# An antibody Fv against a Bacillaceae XRE family regulator

## The starting interface

The starting design is an antibody Fv whose heavy and light chains meet over a short loop of the target, an XRE family transcriptional regulator from Bacillaceae. Every structure and outcome here comes from prediction, and none has been measured.

Target: MLFTIGQSLRMLRFKKNLTQLEVARNIGISVNSLSRYENDERFPKKKVIEKLADFYGVEVNQILINAYTSEENGEGMN

Starting Fv: VH: EVQLVESGGGLVQPGGSLRLSCAASGFTFSSYHMSWVRQAPGKGPEWVANIYHDGSKIHYVDSVKGRFTISRDNAKNSLYLQMNSLRAEDTAVYYCARLLVSFSPLDYWGQGTLVTVSS VL: DIQMTQSPSSLSASVGDRVTVTCRASEFIYNRLNWYQQKPGKAPKVLIYAADKLQSGVPSRFSGSGSGTDFTLTISSLQPEDFATYYCQQVQSLPYTFGQGTKLEIK

Computed backbone of the complex, before any changes:
């Protein structure tokens, strides 16, 4: 079972007990953009993923790997 | 082998209702997001709705919001589309399709079921 | 909404030809583009995902390229079973949108 990007981001935010507005302000994006990312409505660009990873203190692949990749052999969808 | 089989299509008058079903087999249904995609005669496909593997999140294309309801029953390996207030522009072949997660391709599609909305 | 414009709308080709079809997005979609093949009376079947990744079980004569807004599907040596309609799809943002298709016909 893979988490989506939105699910991973929401879990990271909930662990820190922060609102979407607080996170968006800290990394320099609109709250609407963060809401769309957390609801899987728009895929965040690489720079935004990097800012979120840095803010939450995790590696980028902890956000993307949960959303994307099959680790077995990568032959299907990533 | 992955199989998706749609049913419930037919001829209905404008303003009418129809319920589509999709029976899934050959994979762990509860591990995958599901979609409905429709294709009007002679046109390209149009994404209609998504539902998460556990039913926790649903998305609709704006043209069907308030009229269509996607649902799933993981115990029965089934996906549904309740269509109300049907319009002529809803006429299409309706496919159920599987996706691993959001933003993934639709990797398996059913054969489709035809919905015709006409006086 | 992101509009996907395919060209050409149709083309005729012979078995063995190299064929290219193009897809343009109205916004930057990075590599969030899939290609599908559809034969008459059948559902679409995914060929390429993430702009250039070949789906499992798809022949290697199919390839995808491009990023940003301009994308290309190439069939290196056309086979009889490749005559179909081809669609691109963006998955950058909802609503996911498809192109209107390119019909590939036998000459």
């Amino acid at each position: 079972m893979l988490f989506t990007i939105g699910q991973s981001l929401r879990m990271l935010r909930f662990k820190k007990n922060l609102t979407q507005l607080e996170v968006a302000r800290n990394i320099g994006i609109s709250v609407n953009s963060l809401s769309r990312y957390e609801n899987d409505e728009r895929f965040p660009k690489k720079k935004v993923i990097e800012k979120l990873a840095d803010f939450y203190g995790v590696e980028v692949n902890q956000i993307l790997i949960n959303a994307y990749t099959s680790e077995e052999n990568g032959e299907g969808m990533n | 082998e992955v199989q998706l089989v749609e049913s419930g299509g037919g001829l209905v008058q404008p303003g009418g209702s129809l319920r589509l079903s999709c029976a899934a087999s050959g994979f762990t249904f509860s591990s995958y997001h599901m979609s409905w995609v429709r294709q009007a005669p002679g046109k390209g496909p149009e994404w209609v709705a998504n539902i998460y593997h556990d039913g926790s999140k649903i998305h609709y294309v704006d043209s069907v919001k308030g009229r269509f309801t996607i649902s799933r029953d993981n115990a029965k390996n089934s996906l549904y589309l309740q269509m109300n207030s049907l319009r002529a522009e809803d006429t299409a072949v309706y496919y159920c399709a599987r996706l691993l997660v959001s933003f993934s391709p639709l990797d398996y599609w059913g054969q489709g079921t035809l919905v015709t909305v006409s006086s | 909404d992101i509009q996907m414009t395919q060209s050409p709308s149709s083309l005729s080709a012979s078995v063995g030809d190299r064929v290219t079809v193009t897809c343009r997005a109205s916004e930057f979609i990075y590599n969030r583009l899939n290609w599908y093949q559809q034969k008459p009376g059948k559902a679409p079947k995914v060929l390429i995902y993430a702009a250039d990744k070949l789906q499992s079980g798809v022949p290697s004569r199919f390839s995808g390229s491009g990023s940003g807004t301009d994308f290309t599907l190439t069939i290196s040596s056309l086979q009889p079973e490749d005559f179909a309609t081809y669609y691109c799809q963006q998955v950058q943002s909802l609503p996911y949108t498809f192109g209107q298709g390119t019909k590939l016909e036998i000459k």

Numbering runs sequentially along each chain and follows no antibody scheme. Heavy-chain Phe103 lies along the target loop from Asp40 to Phe43. Heavy-chain Tyr52 hydrogen-bonds to target Asp40, while heavy-chain Lys57 and His59 engage target Asn39. Light-chain Gln92 and Leu94 make backbone hydrogen bonds with target Phe43 and Glu41, respectively.

## The target's Asn39 to Phe43 stretch

Heavy-chain p.Phe103Glu is predicted to be very damaging. The ring that covered target Asp40, Glu41, Arg42 and Phe43 is gone, and the model cannot place the variant reliably. Glutamate probably offers too little packing surface and brings negative charge near the target's acidic pair.

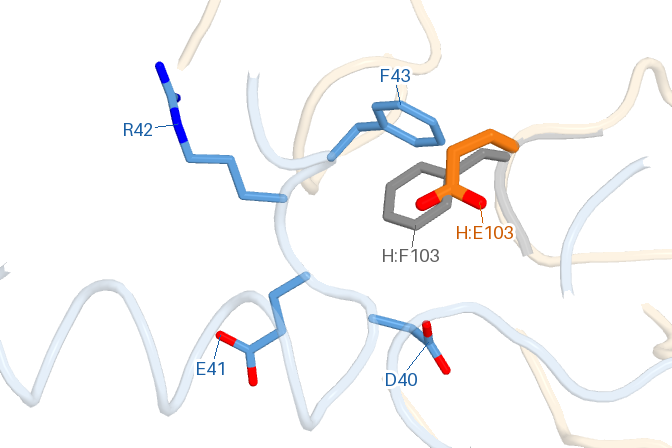
Heavy-chain p.Phe103Glu laid onto the earlier pose, with the old side chain gray, the new one orange and target Asp40 to Phe43 blue. These views use one predicted model apiece and draw its polar contacts as dashes; the text goes by what most predictions agree on, which may be fewer bonds.

Heavy-chain p.Lys57Phe/p.His59Val/p.Val101Ala ranks far worse, with no dependable docking. Lys57 and His59 hydrogen-bonded to target Asn39, which their hydrophobic replacements cannot do, and Val101 rested on target Thr4. The polar losses are plausible causes, but the edits are not separated.

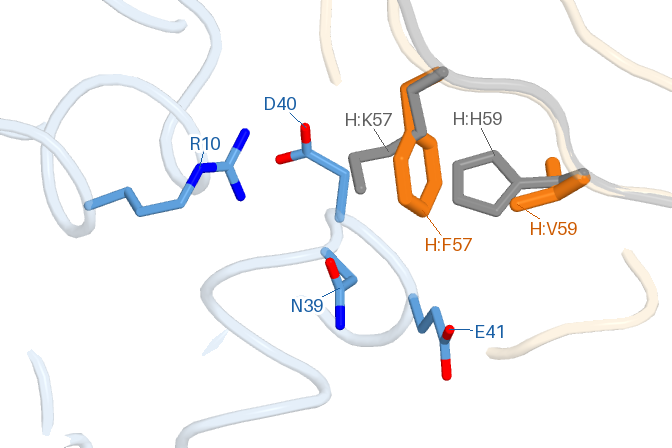
Heavy-chain p.Lys57Phe/p.His59Val laid onto the earlier pose, near target Arg10, Asn39, Asp40 and Glu41.

With heavy-chain p.Tyr52Asp, the Fv is expected to be a much weaker binder, and its position becomes uncertain. Tyrosine lay against target Thr4, Gln7 and Asp40 and hydrogen-bonded to the last. Aspartate is probably too short for that role and may repel Asp40.

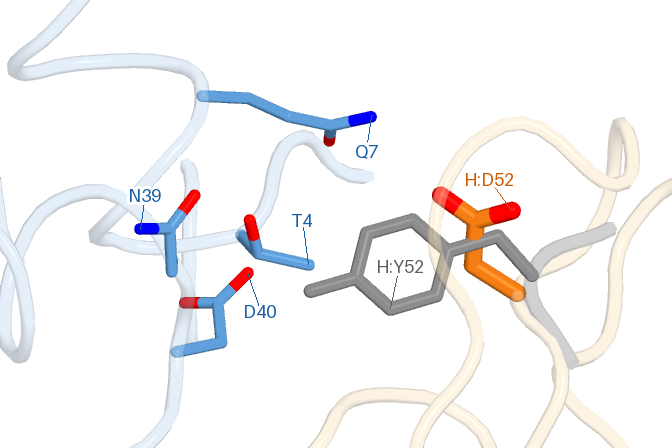
Heavy-chain p.Tyr52Asp laid onto the earlier pose, near target Thr4, Gln7, Asn39 and Asp40.

Heavy-chain p.Lys57Tyr/p.Leu100Lys with light-chain p.Arg32Asp gives a large predicted loss. The original residues met target Asn39, Leu2 and Phe43, respectively, and no trustworthy pose survives. Placing new charges against hydrophobic partners could be costly, as could disturbing the Asn39 bond.

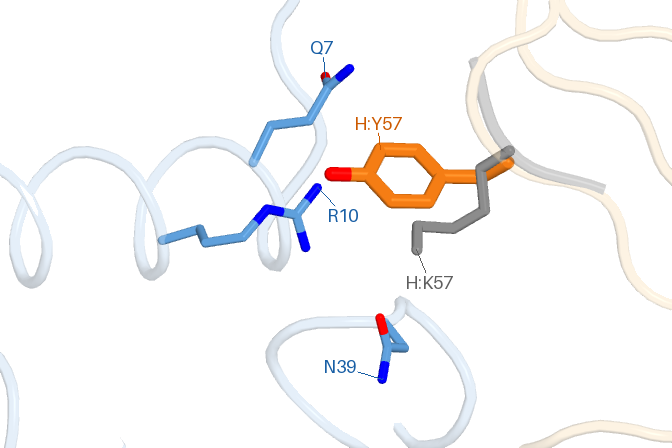
Heavy-chain p.Lys57Tyr laid onto the earlier pose, near target Gln7, Arg10 and Asn39.

Heavy-chain p.Ser30Asn/p.Leu100Gly with light-chain p.Gln92Leu is predicted to be very harmful, and the complex is again unresolved. Ser30 had no stable partner, but glycine removes the side chain that met target Leu2, and leucine cannot repeat glutamine's side-chain bond to the target Phe43 backbone. Their shares of the loss are unknown, and the starting design remains the running best.

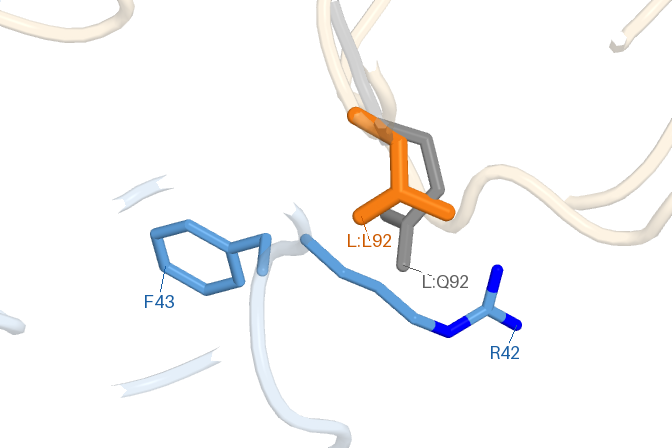
Light-chain p.Gln92Leu laid onto the earlier pose, beside target Arg42 and Phe43.

## The rim and the target's two ends

Heavy-chain p.His53Tyr/p.Ser102Pro with light-chain p.Arg32Phe is predicted to be advantageous and becomes the running best. Tyr53 reaches target Met1, where histidine had no lasting contact. Pro102 keeps serine's contact with target Asp40 and adds Thr4, while Phe32 keeps arginine's contact with target Phe43 and adds Thr69. The Fv shifts, and heavy-chain Val101 trades target Thr4 for Tyr68. Broader packing and a stiffer CDR-H3 could both contribute, though no edit is tested alone.

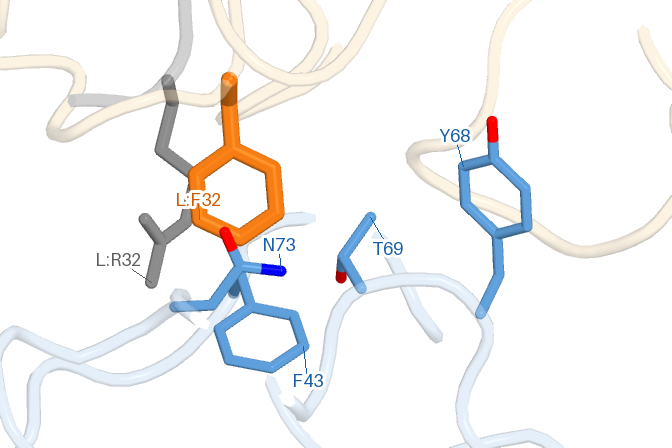
Light-chain p.Arg32Phe with target Phe43, Tyr68, Thr69 and Asn73.

Heavy-chain p.Val101Arg ranks better and is carried forward. Valine sat against target Leu2 and Tyr68, whereas arginine only grazes the target from Asn66 to Thr69. As the pose adjusts, heavy-chain Leu100 loses both of valine's former partners and heavy-chain Ser104 leaves target Tyr68. A long polar side chain may suit this edge, but the contacts do not explain the gain.

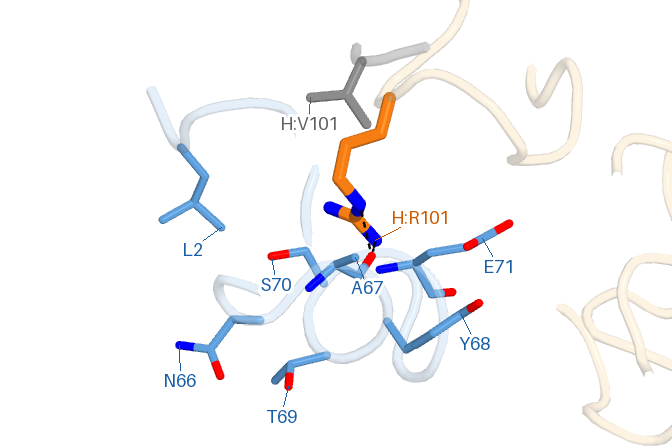
Heavy-chain p.Val101Arg with target Leu2 and Asn66 to Glu71.

## The CDR-H3 base and CDR-L3

Heavy-chain p.Pro105Arg/p.Leu106Phe with light-chain p.Gln92Leu is a predicted loss. Neither heavy-chain position had a steady partner; Arg105 now forms a salt bridge with target Glu72, while Phe106 finds none. Leu92 keeps the backbone bond to target Phe43 but lacks glutamine's side-chain bond. In the shifted pose, light-chain Glu27 pairs with target Arg42 and light-chain Ser93 bonds to target Arg36, while heavy-chain Pro102 leaves target Asp40. The new polar contacts evidently do not compensate.

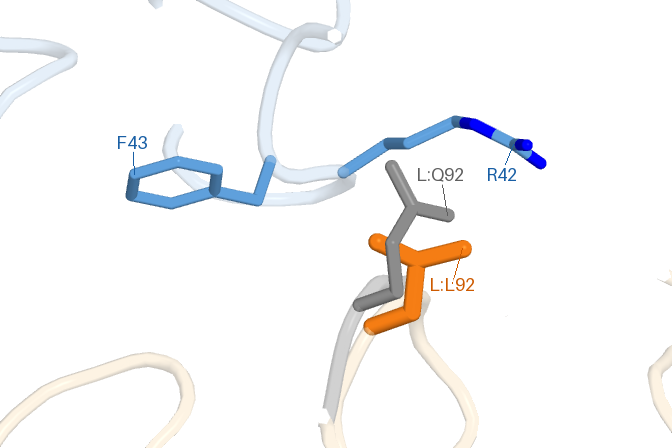
Light-chain p.Gln92Leu beside target Arg42 and Phe43.

Alone, heavy-chain p.Pro105Arg is predicted to be harmless, ranking about level with the running best, and is not kept. Like proline, the arginine makes no persistent contact, so the bridge to target Glu72 seems to depend on context.

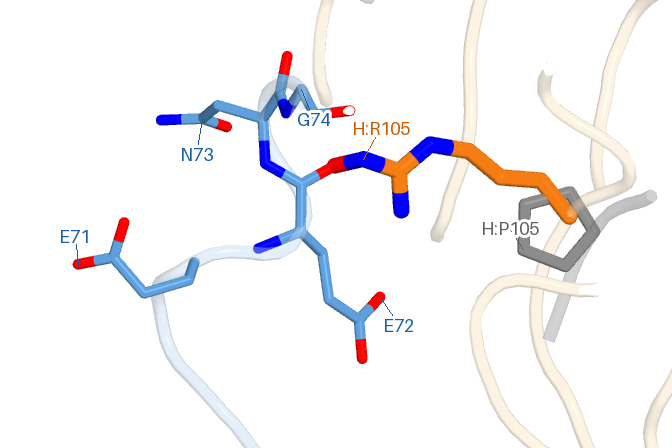
Heavy-chain p.Pro105Arg with target Glu71 to Gly74.

Light-chain p.Gln92Leu by itself ranks worse. The pose again shifts, pairing light-chain Glu27 with target Arg42 and light-chain Ser93 with target Arg36, and the side-chain bond to the target Phe43 backbone again disappears. In this background, that exchange appears unfavorable, and it could account for the loss in the combination with Arg105 and Phe106.

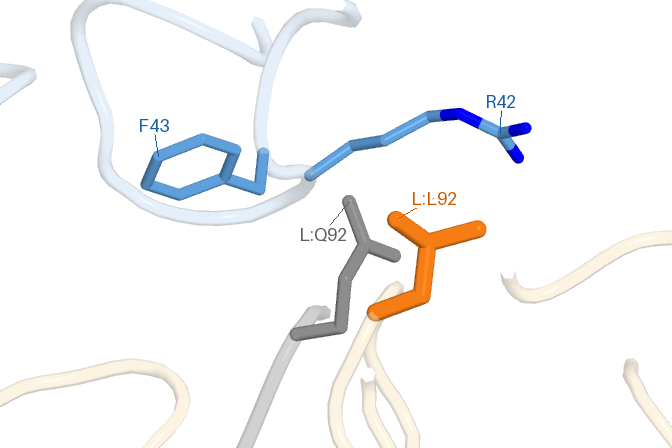
Light-chain p.Gln92Leu as a single edit, with target Arg42 and Phe43.

## The CDR1 loops and their surroundings

Heavy-chain p.Tyr32Leu/p.Arg98Phe with light-chain p.Ser56Met is predicted to be severely damaging and yields no credible pose. Tyr32 only brushed target Gly76 and Met77, Ser56 only brushed target Asn73, and Arg98 had no steady contact. Such faint contacts hardly explain the result; perhaps Arg98, at the base of CDR-H3, supports the loop's shape.

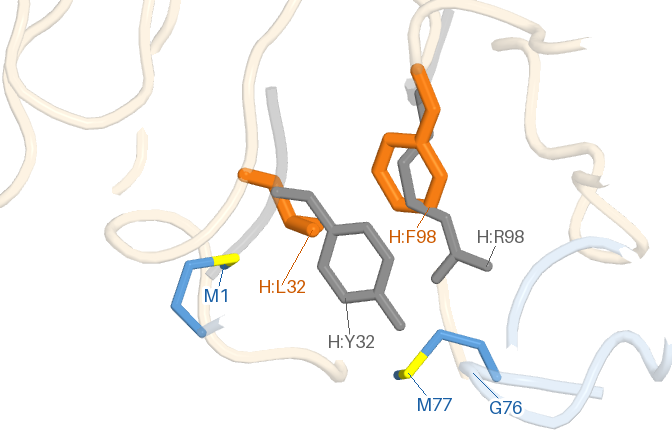
Heavy-chain p.Tyr32Leu/p.Arg98Phe laid onto the earlier pose, with target Met1, Gly76 and Met77.

Heavy-chain p.Gly26Asp with light-chain p.Tyr30Phe/p.Asn31Thr is expected to make a weaker binder. Phe30 rests on target Lys45 as tyrosine did, and the other positions have no stable contact before or after. The interface offers no clear explanation.

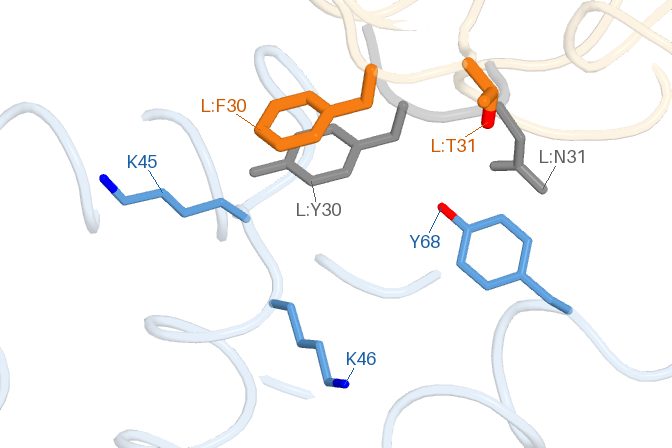
Light-chain p.Tyr30Phe/p.Asn31Thr with target Lys45, Lys46 and Tyr68.

Heavy-chain p.His33Phe with light-chain p.Tyr30Thr/p.Gln92Leu is a predicted gain and becomes the running best. Phe33 settles onto target Thr4, which histidine scarcely reached, while Thr30 gives up target Lys45. Leu92 again keeps only its backbone bond to target Phe43, accompanied by the light-chain Glu27 and Ser93 links to target Arg42 and Arg36. With the shift, heavy-chain Tyr52 leaves target Thr4 and heavy-chain His59 stops packing against target Asp40. Since Leu92 alone was unfavorable, Phe33 or Thr30 presumably outweighs its cost or accommodates the new pose.

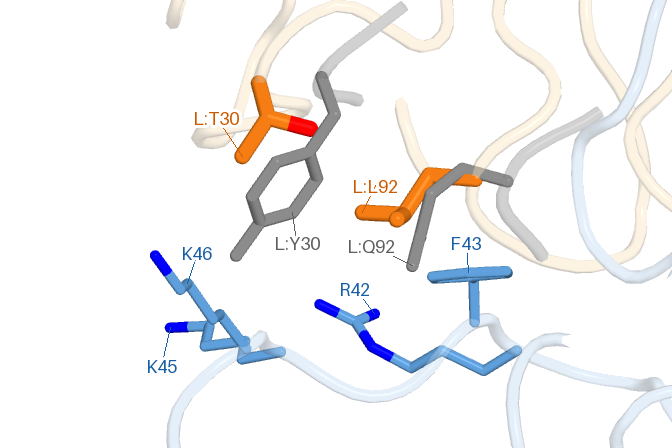
Light-chain p.Tyr30Thr/p.Gln92Leu with target Arg42, Phe43, Lys45 and Lys46.

## The aromatic cluster and its neighbors

Heavy-chain p.Ser31Arg/p.Tyr52Asn/p.Phe103Tyr ranks worse. Position 31 still has no steady partner, and Asn52 loses tyrosine's packing and hydrogen bond with target Asp40. In the altered pose, Tyr103 gains hydrogen bonds to the target backbone at Asp40, Arg42 and Phe43 but no longer packs against Glu41. The loss at position 52 may mask whatever Tyr103 offers.

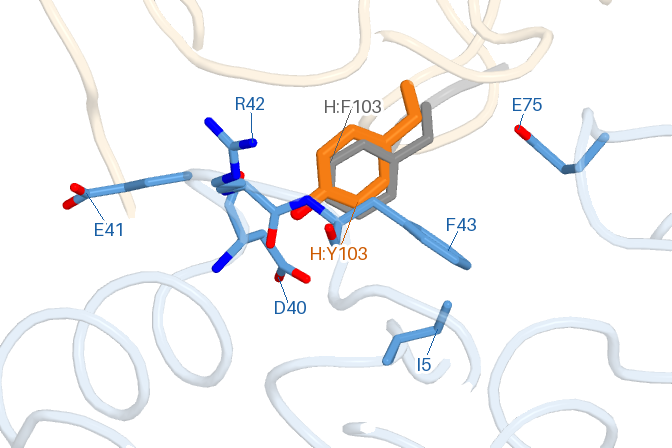
Heavy-chain p.Phe103Tyr with target Ile5, Asp40 to Phe43 and Glu75.

Heavy-chain p.Phe33Ser/p.Tyr53Thr/p.Asp107Lys is predicted to be harmful. Phe33 covered target Thr4, and Tyr53 had come to hydrogen-bond with the target Leu2 backbone. The smaller replacements make neither contact, and the Fv moves. Lost reach toward the target's N-terminus is a likely cause, although the charge reversal at position 107, which has no steady target contact either way, could also matter.

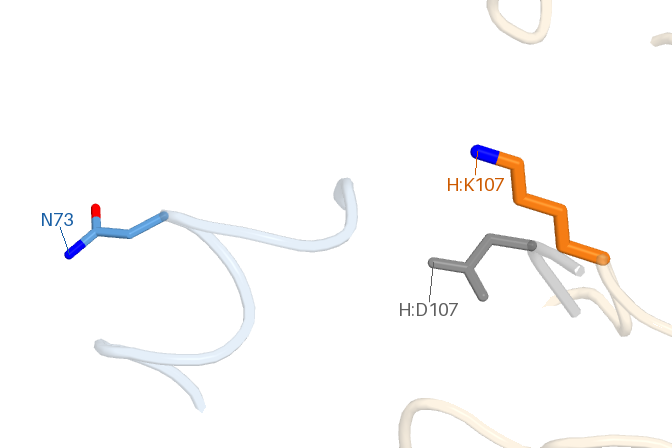
Heavy-chain p.Asp107Lys with target Asn73.

Heavy-chain p.Ser56Gly/p.Phe103Arg/p.Asp107Glu ranks far worse and cannot be docked with confidence. Of the residues replaced, only Phe103 steadily contacted the target, along Asp40 to Phe43. Taken with the glutamate variant, this suggests that a flexible charged side chain of either sign substitutes poorly for the ring.

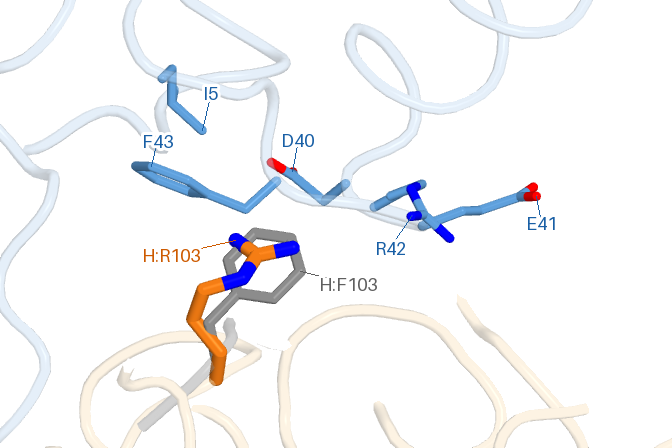
Heavy-chain p.Phe103Arg laid onto the earlier pose, with target Ile5 and Asp40 to Phe43.

Light-chain p.Ser93Tyr brings a large predicted loss. Tyrosine still lies against target Arg42 but loses serine's hydrogen bond to target Arg36. A small hydroxyl-bearing residue seems to fit here, where a ring may be too bulky.

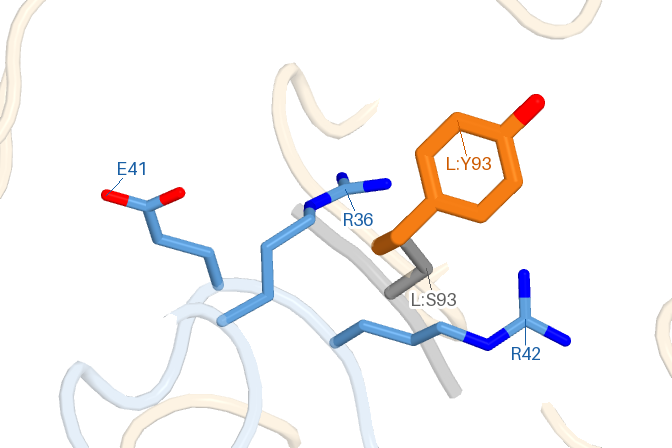
Light-chain p.Ser93Tyr with target Arg36, Glu41 and Arg42.

Heavy-chain p.Tyr52His is expected to weaken binding. The pose shifts, and histidine hydrogen-bonds to target Gln7 in place of tyrosine's bond and packing with target Asp40. Like aspartate and asparagine, it probably lacks the reach this position needs.

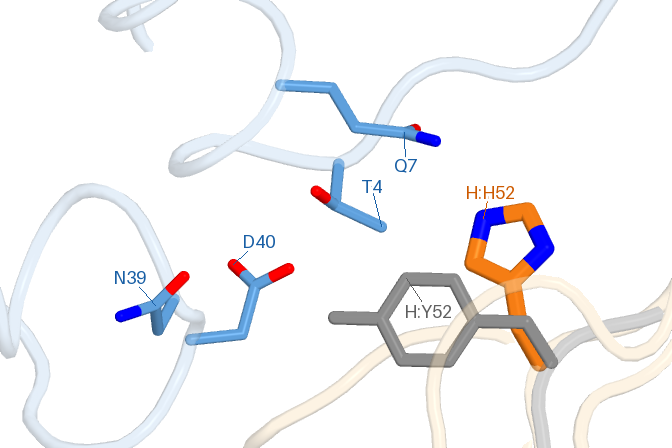
Heavy-chain p.Tyr52His with target Thr4, Gln7, Asn39 and Asp40.

## The assembled interface

The best design overall carries heavy-chain p.His33Phe/p.His53Tyr/p.Val101Arg/p.Ser102Pro and light-chain p.Tyr30Thr/p.Arg32Phe/p.Gln92Leu. It ranks far better than the start, and its interface is predicted with confidence.

Final Fv: VH: EVQLVESGGGLVQPGGSLRLSCAASGFTFSSYFMSWVRQAPGKGPEWVANIYYDGSKIHYVDSVKGRFTISRDNAKNSLYLQMNSLRAEDTAVYYCARLLRPFSPLDYWGQGTLVTVSS VL: DIQMTQSPSSLSASVGDRVTVTCRASEFITNFLNWYQQKPGKAPKVLIYAADKLQSGVPSRFSGSGSGTDFTLTISSLQPEDFATYYCQQVLSLPYTFGQGTKLEIK

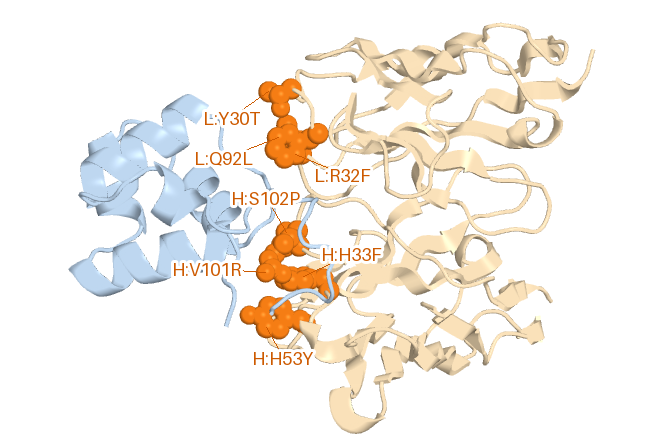
The whole final complex, with the target pale blue, the Fv pale orange and side chains that differ from the start as orange spheres.

## What this target wants

The predictions favor a binder centered on target Asp40 to Phe43, with an aromatic ring at heavy-chain 103 along that loop and tyrosine at heavy-chain 52 reaching Asp40. Light-chain 92 and 94 bond to the loop through their backbones, and a small hydroxyl at light-chain 93 meets target Arg36. Light-chain Glu27 supplies a counter-charge for target Arg42. Heavy-chain Lys57 and His59 provide hydrogen bonds to target Asn39, although Lys57 sits near the like-charged target Arg10.

At the rim, the predictions favor heavy-chain Arg101 near target Asn66. They also favor, as parts of combinations, heavy-chain Phe33 and Pro102 on target Thr4, heavy-chain Tyr53 at the target's N-terminus and light-chain Phe32 on target Phe43.

They argue against charge at heavy-chain 103, shorter side chains at heavy-chain 52 and bulk at light-chain 93. Leucine at light-chain 92 belongs to the best design but is unfavorable alone, a reminder that new salt bridges and hydrogen bonds do not guarantee a predicted gain.